# Shaping a Minibinder Against a Cupin Domain Protein

The target was a cupin domain-containing protein from Pseudomonadota, possibly a single domain of the full protein. Its binding site combined a helix near the C-terminus with loops and strands drawn mostly from the first part of the chain.

Target sequence: MLIESIRALAQFSPDHFTPVTLARTEHSDMKVVGLEAGQAIPVHHPGSDLTMVVIEGEATLVAGDEELAHAGPGAVLHAKAGEARGVHADTRTILVITASPPPTPADHRELAEHFAKGTWR

Starting minibinder, 79 residues: NKFIDDLGLQPDVKKDLEAVFDEYESKEKTKASHVSFQIKLLKFIPKNLDKLTKEQFDRLIDFHIDFQEKNPDANILDV

Folding the sequences together gives this model.
């Protein structure tokens, strides 16, 4: 698979961060994710290794006990399985995310709880 | 609705949740209606958070996760 422009595949919603699956196998999952300003993928601890790249916008990244504010295009978040990870879109943001193995519904419980409480970390 | 009735919600909170389910039940079941239902459920919970017991909160989250498992192509939290 070759993708000429990741930006063209990003989608946005006024209500939530918007994942679009680009490729998925039993070993890995690749997504583009659009976030409007103020949206977040809340901090959670899934069982996958994660790489996230900021393609556009400005975001605050969390990996383990580290934080990177004002992360622009080219910034990278890498988290090992079980380590904390999250992102807050300070402006409208486009991310590429890979996970190995693919995430499971159990990994999404922490996200659902954060959304229900109105928190991202 | 048996799930709603079994939660033991306060009357006004119950009425709000019934409206969310009634709208979903009235729609053709598509990816879009499944997405819309999930969004409205996740907006219902913070709106009523101070009126939910921990057990009621956990049962609503459990319901949402089960809904995602049954509708994997419409999972809005799939990251």

All structures and binding outcomes described here were predicted by computation, not measured.

The binder met the target with helix 3, helix 4 and a C-terminal tail. Each mutant was built on the running best, initially the starting design, and compared with it. Substitutions always refer to the binder.

## Helix 4 and the target helix

The first mutant, F57H/D62Y, altered two positions in helix 4. Phe57 had rested against the target's Glu113, Ala116 and Lys117, while Asp62 had formed a salt bridge with its Arg109. The mutant was predicted to bind far less avidly than the running best. It yielded no reliable bound structure. Losing a hydrophobic ring and a charge pair could each have hurt, and their effects could not be separated.

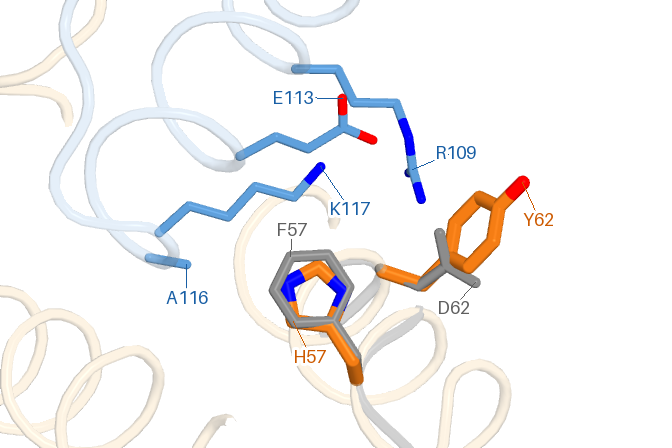
F57H/D62Y overlaid on the earlier pose, with old side chains gray, new ones orange, and target residues Arg109, Glu113, Ala116 and Lys117 blue. These views use one predicted model apiece and draw its polar contacts as dashes; the text follows the consensus of the predictions, so the two can differ.

I61D replaced an isoleucine that had packed against the target's Arg109, Ala112 and Glu113. Relative to the running best, predicted binding deteriorated sharply, and the binder could not be placed with confidence. Aspartate probably failed because it removed nonpolar surface and put a negative charge in a sheltered spot beside the target's Glu113.

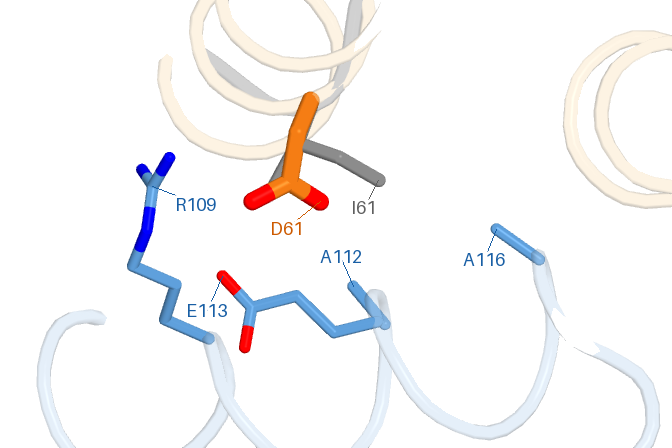
I61D overlaid on the earlier pose, beside target residues Arg109, Ala112, Glu113 and Ala116.

## The tail and the neighboring helices

D62N/D78S neutralized two acids. Asp62 had paired with the target's Arg109, and Asp78, in the tail, with its Arg24 and Lys31. The computed effect on binding was unfavorable. Asn62 still hydrogen-bonded to Arg109, but Ser78 only grazed the target's Pro19, Lys31 and His108. Weaker attraction to these basic patches was the likely cause, with the share of each position unknown.

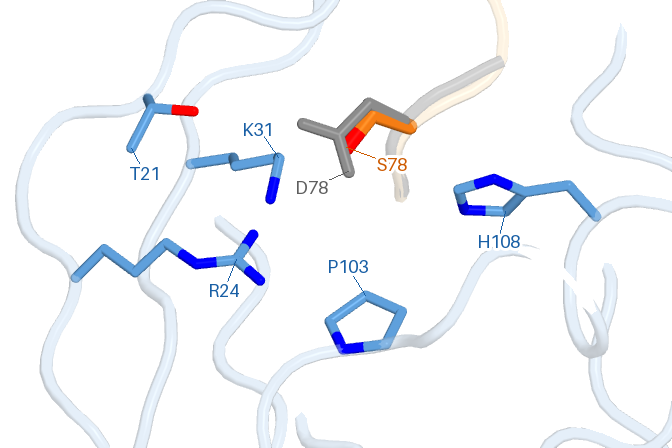
D78S among target residues Thr21, Arg24, Lys31, Pro103 and His108.

I76F/V79E changed two nonpolar tail residues. Ile76 had touched the target's His16, while Val79 had nestled against its Phe17, Pro19 and Ile41 and made a backbone hydrogen bond to its His108. This mutant was expected to bind much less avidly than the running best. Phe76 still met His16, but Glu79 retained only Pro19, and the binder's Ile61 and Leu77 lost contact with target Ala112. A charged side chain plausibly suited the greasy patch poorly, although Phe76 may have contributed.

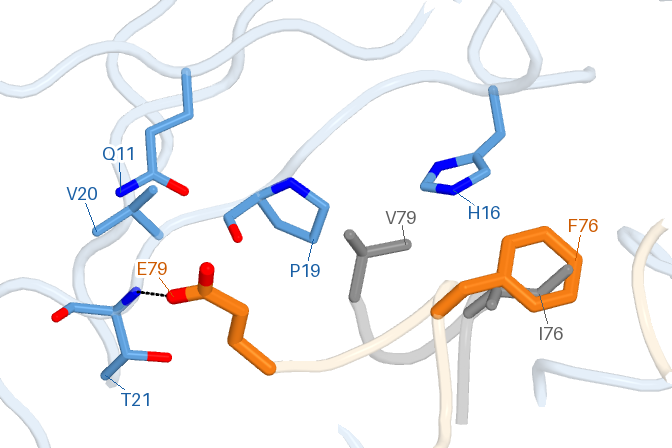
I76F/V79E near target residues His16, Pro19, Val20 and Thr21, with the old binder overlaid on the new pose.

I61Q/D78Q put glutamine in place of both the isoleucine lying over target Ala112 and the aspartate bridging target Arg24 and Lys31. Modelled binding deteriorated greatly, and no dependable pose emerged. Glutamine offers neither a fully nonpolar surface nor a charge, so both sites may have suffered.

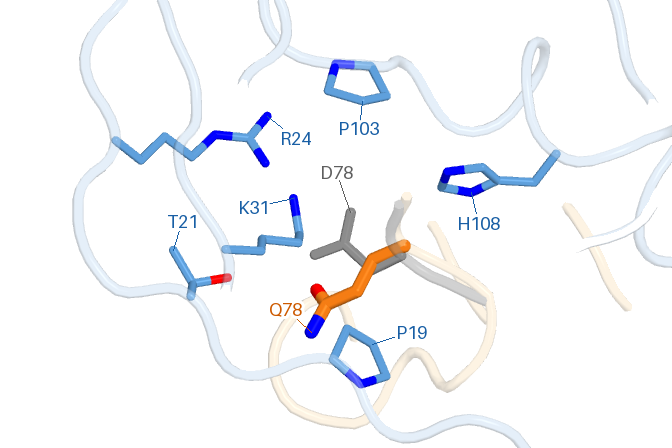
D78Q with target residues Pro19, Arg24, Lys31 and His108.

E55D shortened a helix 4 glutamate that had made no lasting contact with the target. Its predicted effect on binding was essentially null, and it was not kept. Asp55 likewise stayed clear, presumably making a change that preserved charge easy to tolerate.

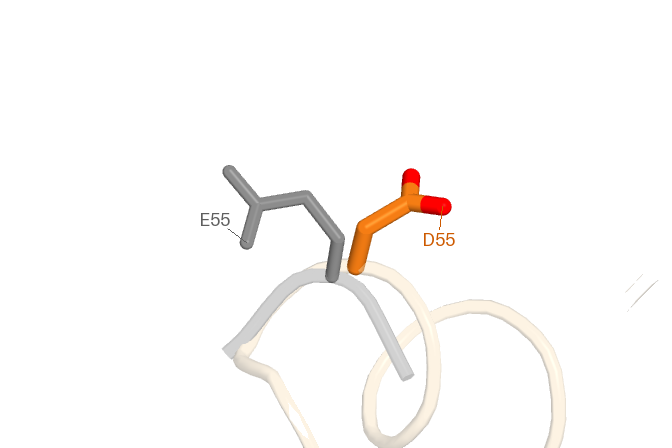
E55D, with no target residue near enough to be drawn.

I39H/V79F replaced Ile39 of helix 3, which had leaned on the target's Asp15 and His16, and the terminal valine beside its Phe17, Pro19 and Ile41. The mutant was predicted to bind far less avidly than the running best. His39 hydrogen-bonded to His16 but left Asp15. Phe79 reached the target's Phe17, Lys31, Ile41 and Leu111, giving up Pro19 and the backbone bond to His108. The binder's Ile76, Leu77 and Asp78 also lost some packing, suggesting that the ring displaced the tail, though neither substitution was tested alone.

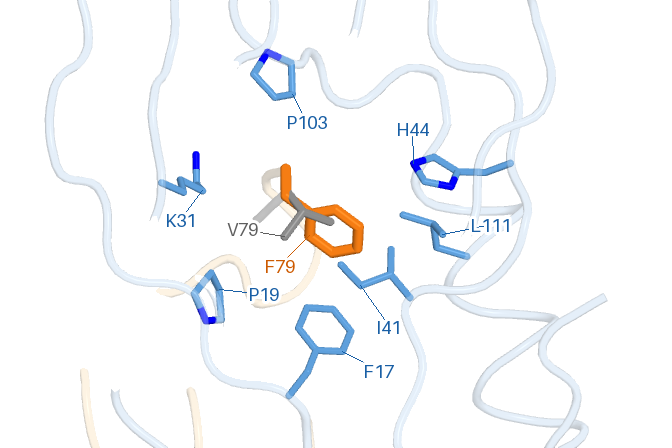
V79F amid target residues Phe17, Pro19, Lys31, Ile41 and Leu111.

## Along the target helix

P46E replaced a helix 3 proline that had sat against the target's Ala116. Relative to the running best, predicted binding improved, and this mutant took its place. Glu46 packed against target Ala116 and Gly118, and its backbone hydrogen-bonded to that of Ala116, although the binder's Asp78 lost contact with target His108. Proline lacks an amide hydrogen and constrains a helix, so the gain may have owed more to its removal than to the new charge.

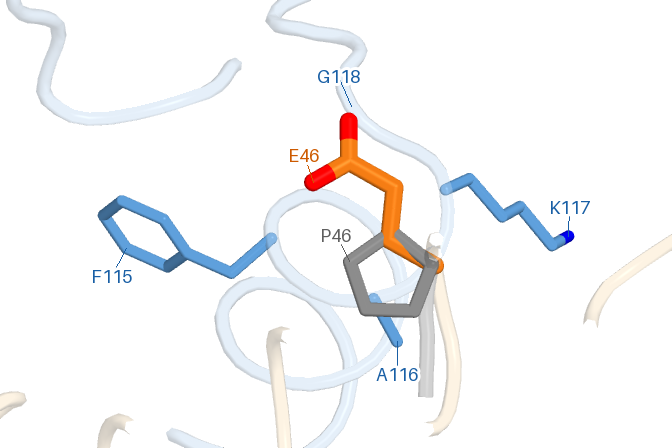
P46E beside target residues Phe115, Ala116, Lys117 and Gly118.

D62M/N75W changed the partner of target Arg109 and a tail asparagine that had hydrogen-bonded to target His108. The computed effect on binding was unfavorable. Met62 lay against Arg109, and Trp75 against the target's Pro105 and His108, while the binder's Val79 lost its contact with Pro19 and its backbone bond to His108. The added packing apparently did not repay the polar interactions surrendered.

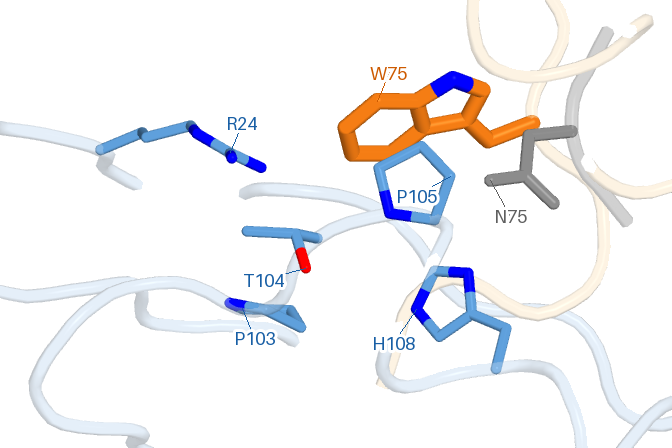
N75W near target residues Arg24, Pro103, Thr104, Pro105 and His108.

E55D was then tried on the design carrying P46E, where Glu55 still had no steady partner. The mutant was expected to bind about as well as the running best and was set aside. Asp55 again seemed too far from the interface to matter.

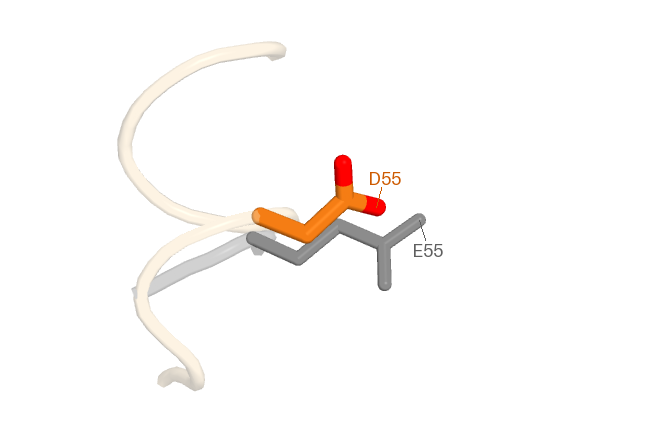
E55D, with no target residue within drawing range.

F44M/H64L altered Phe44 of helix 3, which had no persistent target contact, and His64 of helix 4, which had only brushed target Ala112. Predicted binding improved, and both substitutions joined P46E in the running best. Met44 and Leu64 touched the target no more than their predecessors had. Elsewhere, the binder's Leu42 gained packing with target Ala116, Asp58 gained a backbone hydrogen bond to target Arg109, and Asp78 returned to target His108. The pair may have adjusted how the binder's helices sat together, but neither could be credited alone.

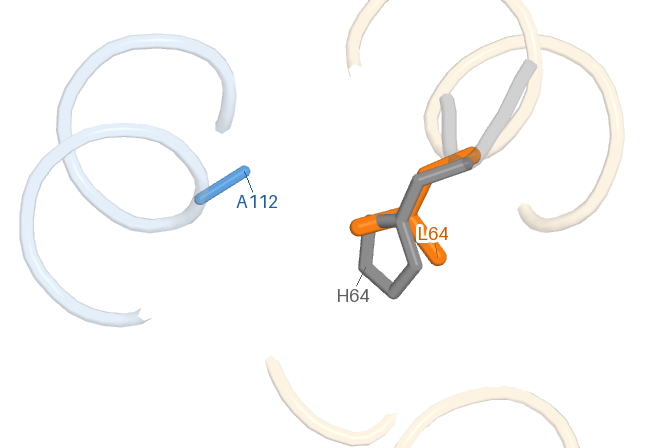
H64L beside target residue Ala112.

L42S shrank the helix 3 leucine that had covered the target's Phe115 and Ala116. Its modelled effect on binding was unfavorable. Ser42 retained only Phe115, and other contacts shifted: Glu46 moved from target Ala116 toward Lys117 and Gly118, Ile39 left target Asp15, and Leu77 left target Phe17. Serine was probably too small and polar to fill the space.

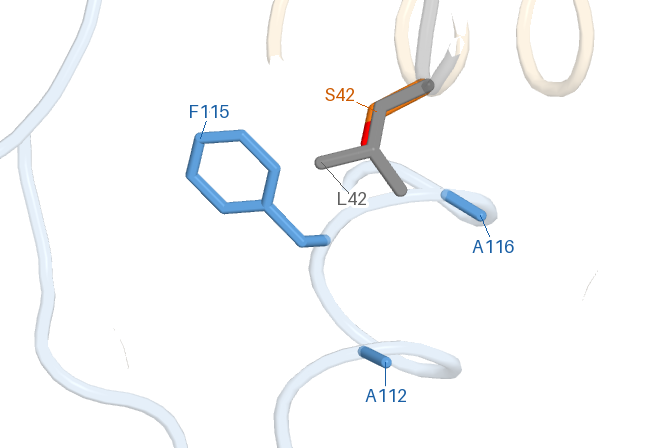
L42S facing target residues Ala112, Phe115 and Ala116.

L42Y offered the same target residues, Phe115 and Ala116, an aromatic ring. The mutant was predicted to bind about as well as the running best, so leucine stayed. Tyr42 kept both contacts and added target Ala112, but losses elsewhere included the bond from Asp58 to target Arg109 and the packing of Leu77 against target His108. Gains and losses appeared to cancel.

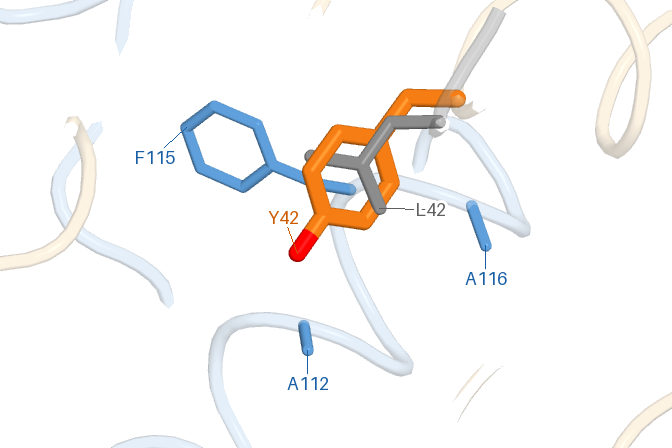
L42Y facing target residues Ala112, Phe115 and Ala116.

## The tail around target His108

D62Q/L77W changed the acid paired with target Arg109 and a central tail leucine. Leu77 had fitted among the target's Phe17, His108, Leu111, Ala112 and Phe115, with a backbone hydrogen bond to His108. Relative to the running best, computed binding deteriorated. Trp77 preserved all those contacts and Gln62 hydrogen-bonded to Arg109, but Ile76 slipped off target His16, and Asp78 exchanged packing against target His108 for a backbone bond to Lys31. The missing salt bridge, crowding by the indole, or both could have been responsible.

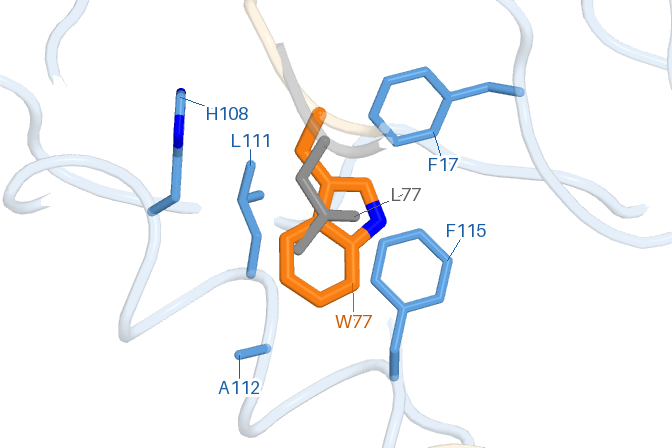
L77W among target residues Phe17, His108, Leu111, Ala112 and Phe115.

N75Y replaced only the asparagine that had hydrogen-bonded to target His108. The predicted effect on binding was unfavorable. Tyr75 both bonded to and packed against that histidine, but the binder's Leu77 lost its own packing and backbone bond there. As in the mutant carrying Trp75, a large ring seemed to gain local contact at the expense of the tail's backbone anchoring.

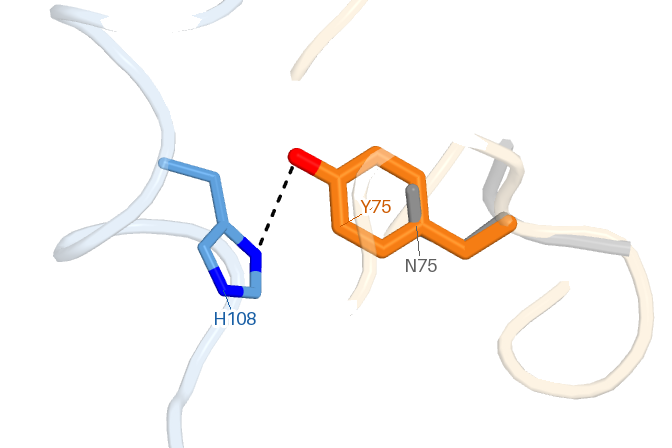
N75Y next to target residue His108.

## The helical face and the target loop

K43E/I61Y reversed the charge of Lys43, which had formed a salt bridge with target Asp15, and enlarged Ile61, which had contacted target Arg109, Ala112 and Glu113. The mutant was expected to bind far less avidly than the running best. No trustworthy pose was obtained. Repulsion from Asp15 and a ring too bulky for position 61 were both plausible causes.

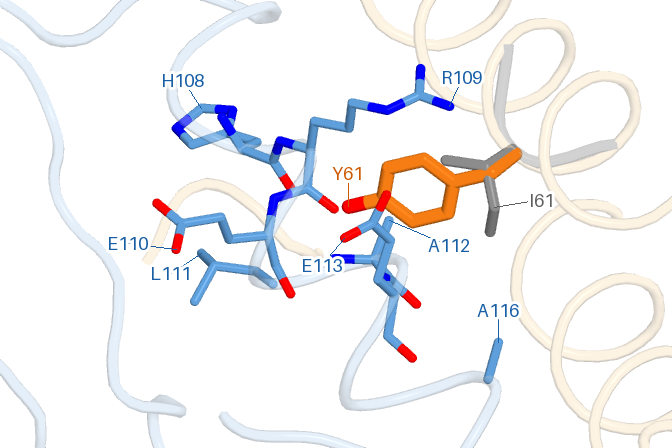
I61Y overlaid on the earlier pose, near target residues Arg109, Ala112, Glu113 and Ala116.

I39V/I45R altered two helix 3 isoleucines: Ile39 had touched the target's Asp15 and His16, and Ile45 its Ala116. Predicted binding deteriorated markedly. Val39 and Arg45 kept the same partners, and only the backbone bond from Asp58 to target Arg109 disappeared. Since L42Y had lost that bond without a net penalty, the contacts did not explain so large a decline.

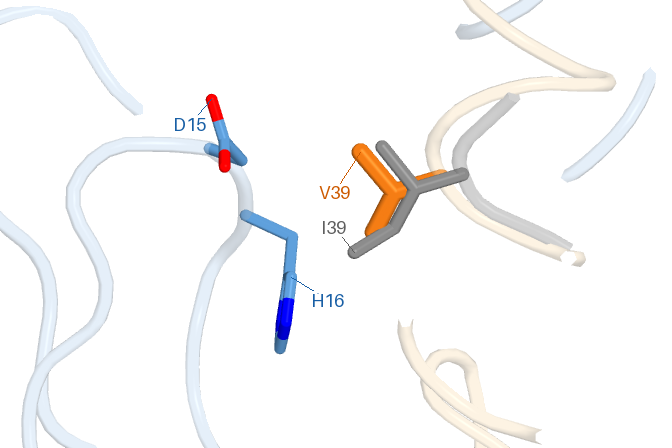
I39V beside target residues Asp15 and His16.

## The interface as a whole

The best design overall carried F44M/P46E/H64L. It was predicted to bind far better than the starting design, and its interface was modelled with confidence.

Final sequence: NKFIDDLGLQPDVKKDLEAVFDEYESKEKTKASHVSFQIKLLKMIEKNLDKLTKEQFDRLIDFLIDFQEKNPDANILDV

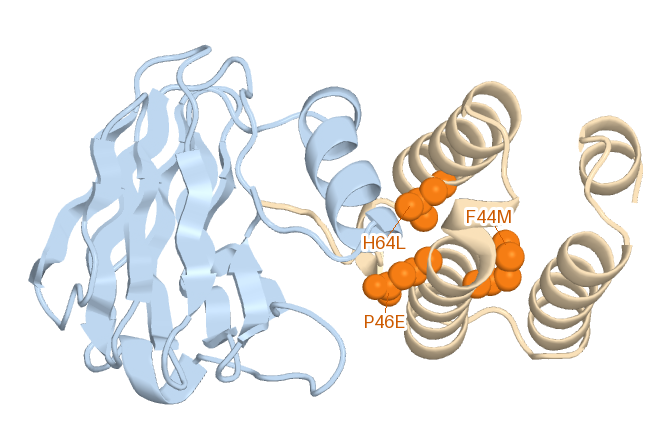
The final complex, with the target pale blue, the binder pale orange and the side chains of F44M/P46E/H64L as orange spheres.

The predictions favored a nonpolar face against the target's Ala112, Phe115 and Ala116, supplied by the binder's Leu42, Ile45, Phe57, Ile61 and Leu77. Isoleucine was preferred at position 61: aspartate alone abolished a reliable pose, as did double mutants containing glutamine or tyrosine there. Position 42 accepted leucine or tyrosine but fared worse with serine.

Around that face, the favored designs kept Ile39 on the target loop and matched the target's charges, with Lys43 opposite target Asp15, Asp62 opposite target Arg109, and Asp78 opposite target Arg24 and Lys31. Every mutant that changed one of these residues was predicted to bind worse, although each carried a second substitution.

In the tail, the models preferred a compact, polar Asn75 and aliphatic Ile76, Leu77 and Val79, with backbone hydrogen bonds to target His108 intact. The predicted gains came from the margins, through glutamate in place of Pro46 and through Met44 and Leu64 together. The predictions thus favored adjusting the edges of this interface while avoiding polar side chains at its center, broken salt bridges, a charged side chain at position 79 and large aromatic rings in the tail.